Client: The target is a 3-hydroxyacyl-ACP dehydratase FabZ family protein: MIDLSYAPTELPQVLDLVSVDSASAELTLQIQPALVWFQGHFPQTPILPGVVQLNWVRIVAARLWQEHAHWLSTASQLEAIKFQQVIRPGDTVQLHMQLQPDRRRVQFTYFSDAKVFASGRLVAAL

The starting nanobody is: QVQLVESGGGLVQPGRSLRLSCAASGYTISFSLLAWYRQAPGKQRELVASISPLGRTNYADSVKGRFTISRDNGKNTVYLQMNSLKPEDTAVYYCNVKVEDYWGQGTQVTVSS

Backbone model:
Amino acid sequence: MIDLSYAPTELPQVLDLVSVDSASAELTLQIQPALVWFQGHFPQTPILPGVVQLNWVRIVAARLWQEHAHWLSTASQLEAIKFQQVIRPGDTVQLHMQLQPDRRRVQFTYFSDAKVFASGRLVAAL
Amino acid sequence: QVQLVESGGGLVQPGRSLRLSCAASGYTISFSLLAWYRQAPGKQRELVASISPLGRTNYADSVKGRFTISRDNGKNTVYLQMNSLKPEDTAVYYCNVKVEDYWGQGTQVTVSS
Repeated sequence: MIDLSYAPTELPQVLDLVSVDSASAELTLQIQPALVWFQGHFPQTPILPGVVQLNWVRIVAARLWQEHAHWLSTASQLEAIKFQQVIRPGDTVQLHMQLQPDRRRVQFTYFSDAKVFASGRLVAAL
Repeated sequence: QVQLVESGGGLVQPGRSLRLSCAASGYTISFSLLAWYRQAPGKQRELVASISPLGRTNYADSVKGRFTISRDNGKNTVYLQMNSLKPEDTAVYYCNVKVEDYWGQGTQVTVSS
């Protein structure tokens, strides 16, 4: 199982991982309150920044699919990005990722049950 | 153009079963969070069940153990197996693609003796 505990103030805790094949994964993440990303963002209303959510997709995808890490870690082009609901300290969320290597693209959705927090695609230059 | 077409509704006696299908066209559901909702007369639309791309399911308490959501990505279809139907399950049932917020027209389920 992927382990992110080397950076517990910057990365979420992985509670569970489901992988059906070499291109699909679904994780259960604990959004611990001690994450540095809640400091000052925002006073009395801590929310997980959208750019952090995108960066976590890059980091986790590169760890899961190391043969594609060279392009995953730099996938900066954004397609169809939506931040629909805030993720707060203490939330437990699922992250689904679908890798499309031929397009150097990863599609992601942060959700819990039928609630969608964020979704979109990250793309690297071919 | 995207279409979601529900089928399998009808009139059944309490204790019987129905299987609802929702076939998608113009959109590939393989990577989508999918849901079934229902709306009874005079009530708000409520979540019945959801299924993630990799098969994680969630159910309303009122249907747990009786209903099963499933997906067949090869047929671009989501299903709701409804067992041990009760009169309180009477509603119009809708399928939904969560992120894109696509909805079907609904299929009527009526449970009555």

Consultant: Structures and outcomes alike are computed predictions, not assay measurements.

Client: What does P53I/L54I do in the first round?

Consultant: Predicted affinity falls sharply. In the binder's CDR2, Pro53 rests against target His96, while Leu54 meets target Val18, Val20, Ser24, Ala25, Glu26 and His96. The variant cannot be placed reliably. Both isoleucines are hydrophobic, so side-chain shape or proline's backbone restraint may matter.

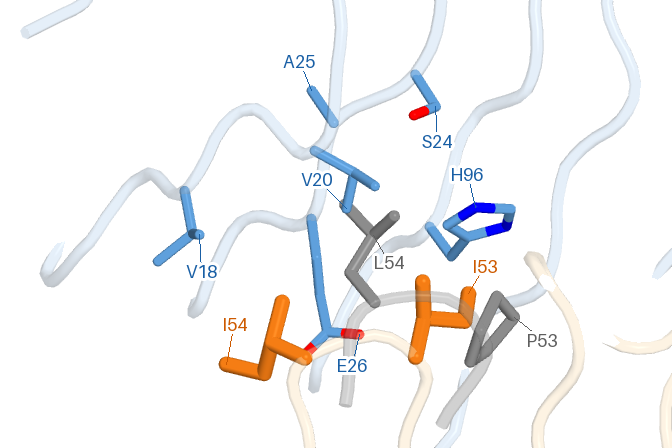
L54I and P53I near target Val18, Val20 and His96, with old side chains gray, new ones orange and target residues blue. Only one of the repeated predictions is pictured each time, with dashes for its possible hydrogen bonds; some don't hold up in repeat predictions, and the text doesn't count them.

Client: And S52R/P53G?

Consultant: It comes out far behind in the prediction. Binder Ser52 originally hydrogen-bonds to target Glu26 and touches Phe111. With no dependable new pose, the cause is uncertain: arginine may crowd that spot, and glycine may loosen the loop.

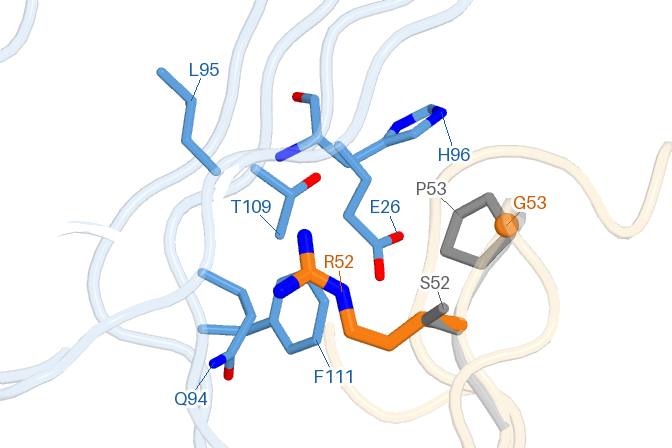
S52R and P53G laid onto the earlier pose, near target Glu26, His96 and Phe111.

Client: What about L33I/S50L?

Consultant: Predicted affinity is much lower. CDR1's Leu33 lies against target Phe111 and Ala114, and CDR2's Ser50 also meets Ala114. The variant's placement is unclear, but altered branching and added bulk could fit this shared patch poorly.

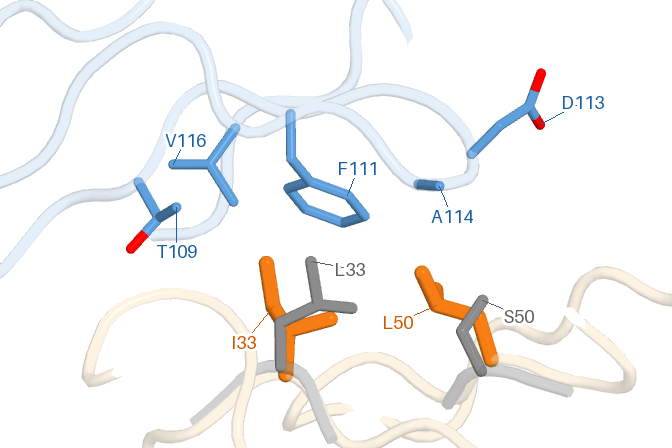
L33I and S50L near target Phe111, Asp113 and Ala114.

Client: How does F31N/L33W/P53L/K98Y fare?

Consultant: It is predicted to impair binding severely. Besides the binder's Leu33 and Pro53, it replaces Phe31, which touches target Gln98 and Gln107, and Lys98, which touches target Ala114. No reliable pose emerges. Two new aromatic side chains might crowd the surface, though no single replacement can be blamed.

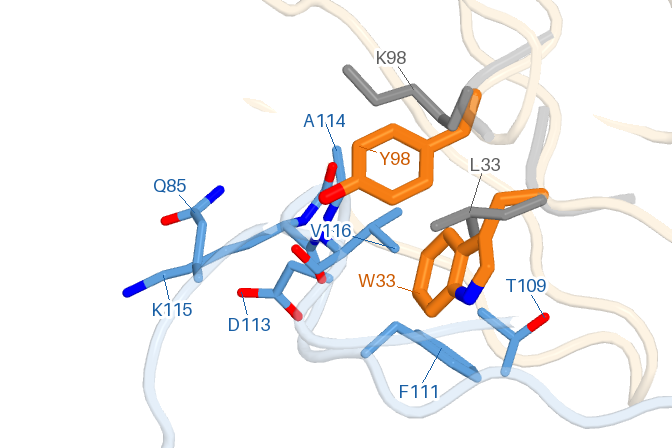
L33W and K98Y laid onto the earlier pose, near target Phe111, Ala114 and Val116.

Client: What happens with S50G/S52A?

Consultant: Predicted affinity rises, and this becomes the working design. Binder Gly50 has no steady contact, and Ala52 gives up the hydrogen bond to target Glu26 while keeping Phe111. Binder Arg56 now lies against Glu26, and Leu33 trades target Ala114 for Thr109. A methyl may suit the aromatic neighbor better than a hydroxyl, but the replacements are not separated.

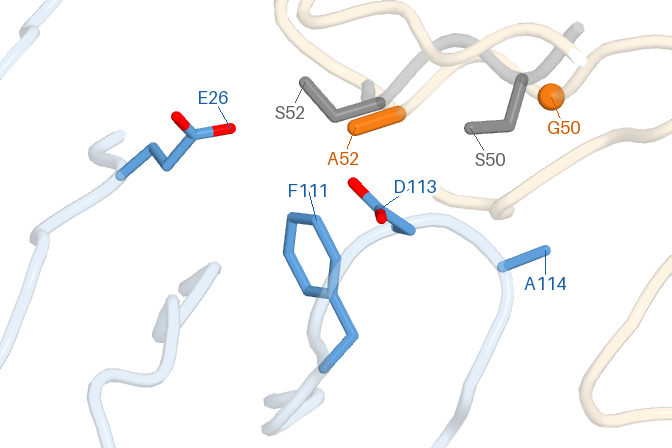
S52A and S50G near target Glu26, Phe111 and Ala114.

Client: From there, L33Q/A52L?

Consultant: Predicted affinity drops steeply. Binder Leu33 and Ala52 both give target Phe111 nonpolar contact. The variant has no trustworthy pose; glutamine may be too polar there, or leucine too large.

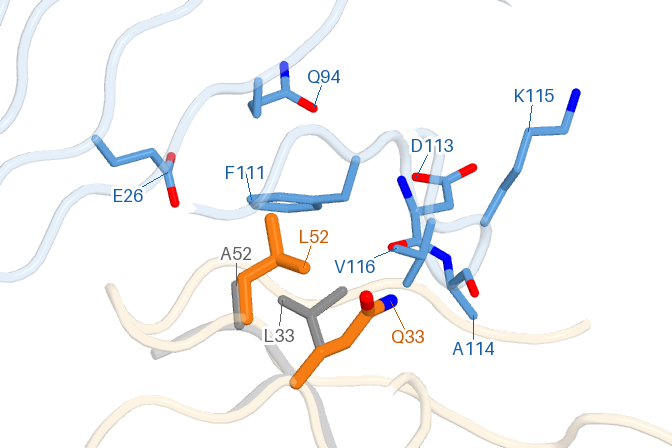
L33Q and A52L laid onto the earlier pose, near target Glu26, Phe111 and Ala114.

Client: And A52S/N58Y?

Consultant: The pair comes out far behind the working design in the prediction. Binder Ser52 regains its hydrogen bond to target Glu26, and CDR2's Tyr58 touches target Asp113, as asparagine does. Binder Lys98 even adds a hydrogen bond to the backbone of target Ala114. These contacts do not explain the loss.

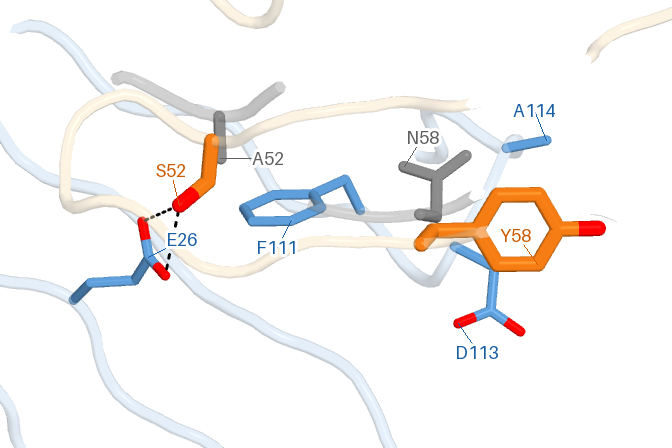
A52S and N58Y near target Glu26, Phe111 and Asp113.

Client: What does T28D/F31N/N58Y/K98P do?

Consultant: It is predicted to improve binding, so all four replacements carry forward. In CDR1, Asp28, like the threonine, makes no steady contact, and Asn31 keeps target Gln98 but loses Gln107. Binder Tyr58 meets target Asp113, while CDR3's Pro98 only grazes target Gln84, Ala114 and Val116. Binder Leu33 returns from target Thr109 to Ala114, and binder Glu100 gains a salt bridge to target Lys82. Proline may position CDR3 for that pairing, though the credit belongs to the set.

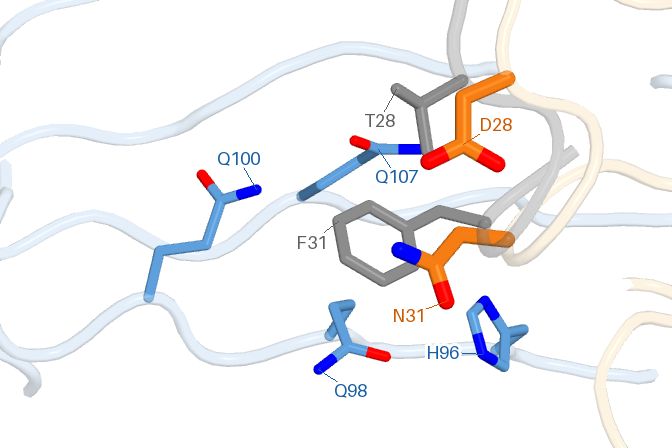
F31N and T28D with target His96, Gln98 and Gln107.

Client: How about L54K/Y58N?

Consultant: Predicted affinity is far lower. The pose shifts, and neither new residue holds a steady contact. Binder Arg56 loses its salt bridge to target Glu26, and binder Asn31 leaves target Gln98. Charged lysine probably suits leucine's partly hydrophobic patch poorly.

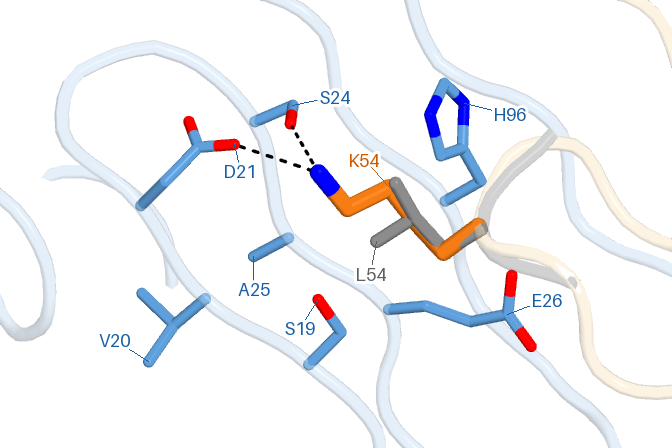
L54K near target Val20, Glu26 and His96.

Client: And R56K/P98Q?

Consultant: This round comes out far behind in the prediction. CDR2's Arg56 forms salt bridges with target Asp16 and Glu26, hydrogen-bonds to target Thr28 and touches Gln94. The variant cannot be placed with confidence. Lysine keeps the charge but may not span those partners as arginine's broad tip does; losing Pro98 could also relax CDR3.

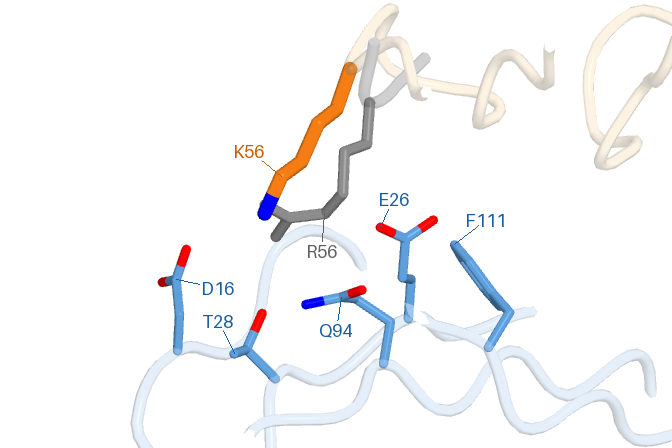
R56K near target Asp16, Glu26 and Thr28.

Client: What about L54H/R56Q?

Consultant: Predicted affinity falls a long way. The new contacts are uncertain, but histidine brings polarity to the patch at target Val18 and Val20, and neutral glutamine cannot form arginine's salt bridges. Either could contribute.

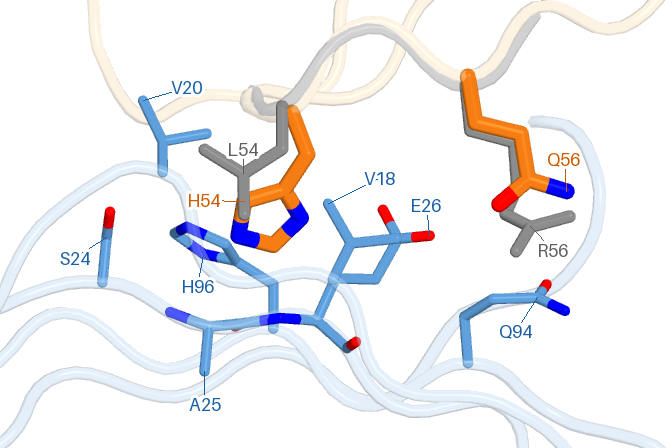
R56Q and L54H laid onto the earlier pose, near target Val18, Val20 and Glu26.

Client: How does N31R/L33F/L54Y/Y58F compare?

Consultant: It is predicted to impair binding greatly, and no convincing pose appears. Rings may be too bulky where the binder's leucines meet target Phe111 and Val20, though the replacements beside target Gln98 and Asp113 could matter too.

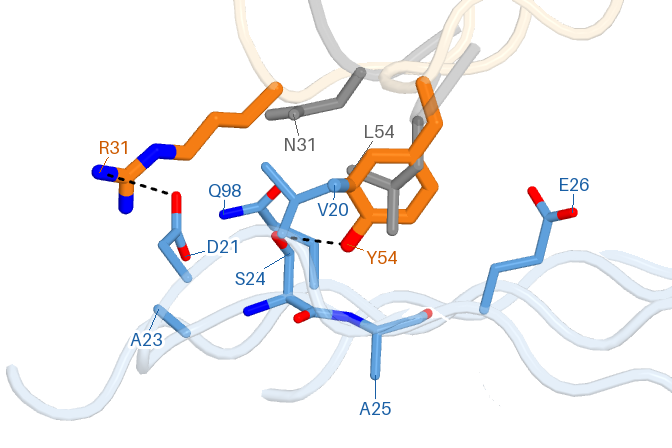
L54Y and N31R near target Val20, Glu26 and Gln98.

Client: And G50S/Y58H?

Consultant: It comes out ahead in the prediction and becomes the working design. Unlike glycine, binder Ser50 touches target Ala114 and hydrogen-bonds to the backbone of Asp113. Binder His58 keeps tyrosine's contact with Asp113 and adds a hydrogen bond. Together they seem to give this target loop well-placed polar partners.

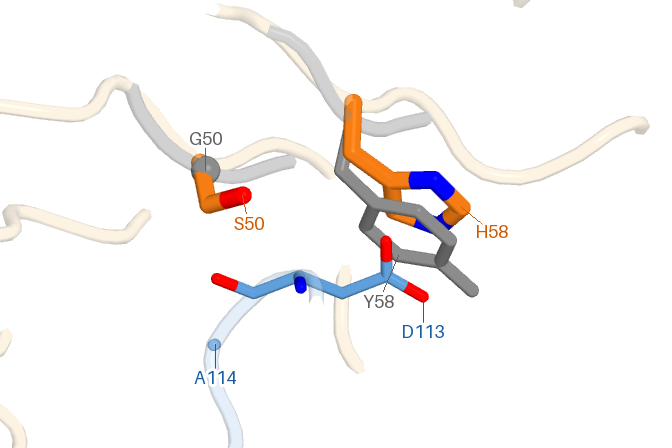
Y58H and G50S beside target Asp113 and Ala114.

Client: What happens with N31E/L54Y/R56Y/E100D?

Consultant: Predicted affinity is much lower. Without a reliable pose, the reasons are tentative. The tyrosines replace the binder's well-surrounded Leu54 and the positive charge facing target Asp16 and Glu26, while the shorter binder Asp100 may struggle to reach target Lys82.

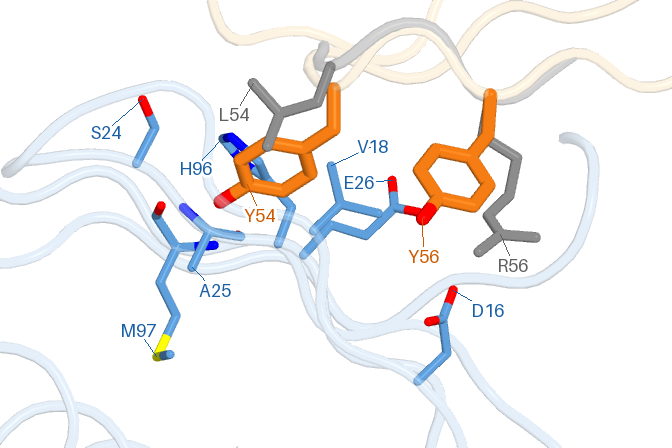
L54Y and R56Y laid onto the earlier pose, near target Asp16, Val18 and Glu26.

Client: What about S50G/E100G?

Consultant: Predicted affinity falls, though less drastically. Binder Gly50 lets go of target Asp113 and Ala114, and Gly100 merely brushes target Lys82, with no salt bridge. Binder Arg56 also loses its bridge to target Asp16. Since Gly50 appears in an earlier improvement, the lost charge pairs may matter more, or serine's value may depend on its neighbors.

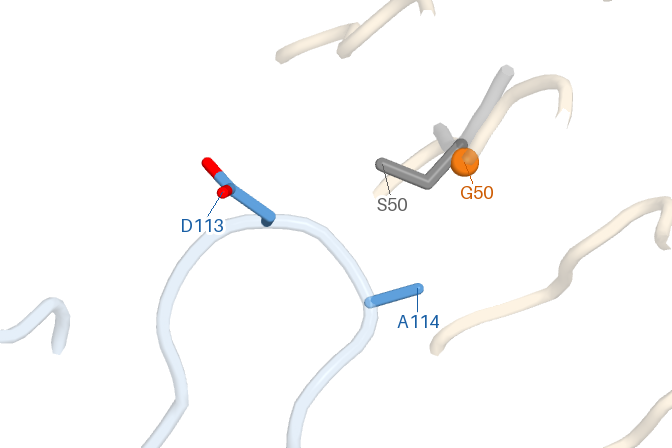
S50G beside target Asp113 and Ala114.

Client: And L33V/S50K/P53S/P98V?

Consultant: That comes out far behind in the prediction. The nanobody sits differently: its Val33 meets target Val14 and Leu17, its Lys50 and Ser53 hydrogen-bond to the backbones of target Leu64 and Leu15 respectively, and its Val98 touches target Arg63 and Leu64. The set probably no longer fits around target His96, Phe111 and Ala114.

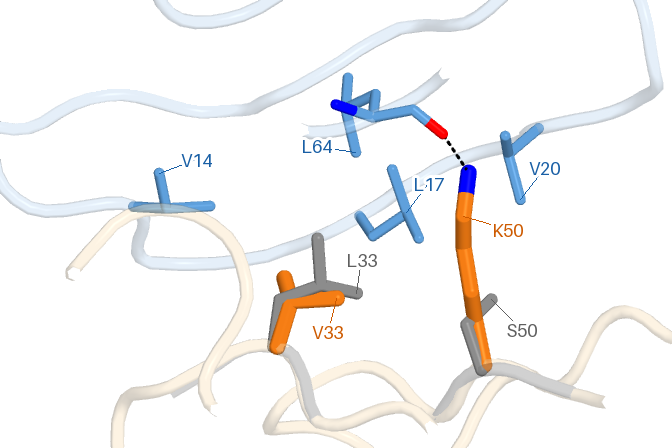
L33V and S50K with the old binder laid onto the new pose, near target Val14, Leu17 and Leu64.

Client: Which design is best overall?

Consultant: The working design after G50S/Y58H, whose predicted affinity is far higher than the starting nanobody's. It carries T28D/F31N/S52A/N58H/K98P: QVQLVESGGGLVQPGRSLRLSCAASGYDISNSLLAWYRQAPGKQRELVASIAPLGRTHYADSVKGRFTISRDNGKNTVYLQMNSLKPEDTAVYYCNVPVEDYWGQGTQVTVSS

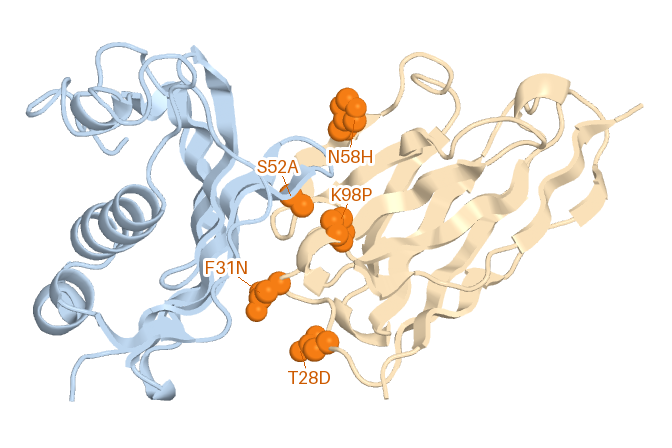
The final complex, target pale blue and binder pale orange, with side chains that differ from the start as orange spheres.

Client: What does this target want from a binder?

Consultant: The predictions favor a CDR2-led grip on its strands: binder Leu54 against target Val18 and Val20, Pro53 against target His96, and Arg56 bridging target Asp16 and Glu26. Around target Phe111, they favor the binder's aliphatic Leu33 and small Ala52. The target's loops take polar partners: binder Ser50 and His58 for Asp113, and binder Glu100 for Lys82. Binder Val99 adds contact with target Val116 and Ser119.

They disfavor bulk at binder positions 50 and 52, charged or aromatic residues at 54, and losing Arg56 or Pro53. Even conservative swaps at 33, 54 and 56 appear only in variants with much lower predicted affinity. Every round combines replacements, so these preferences for individual positions remain inferences.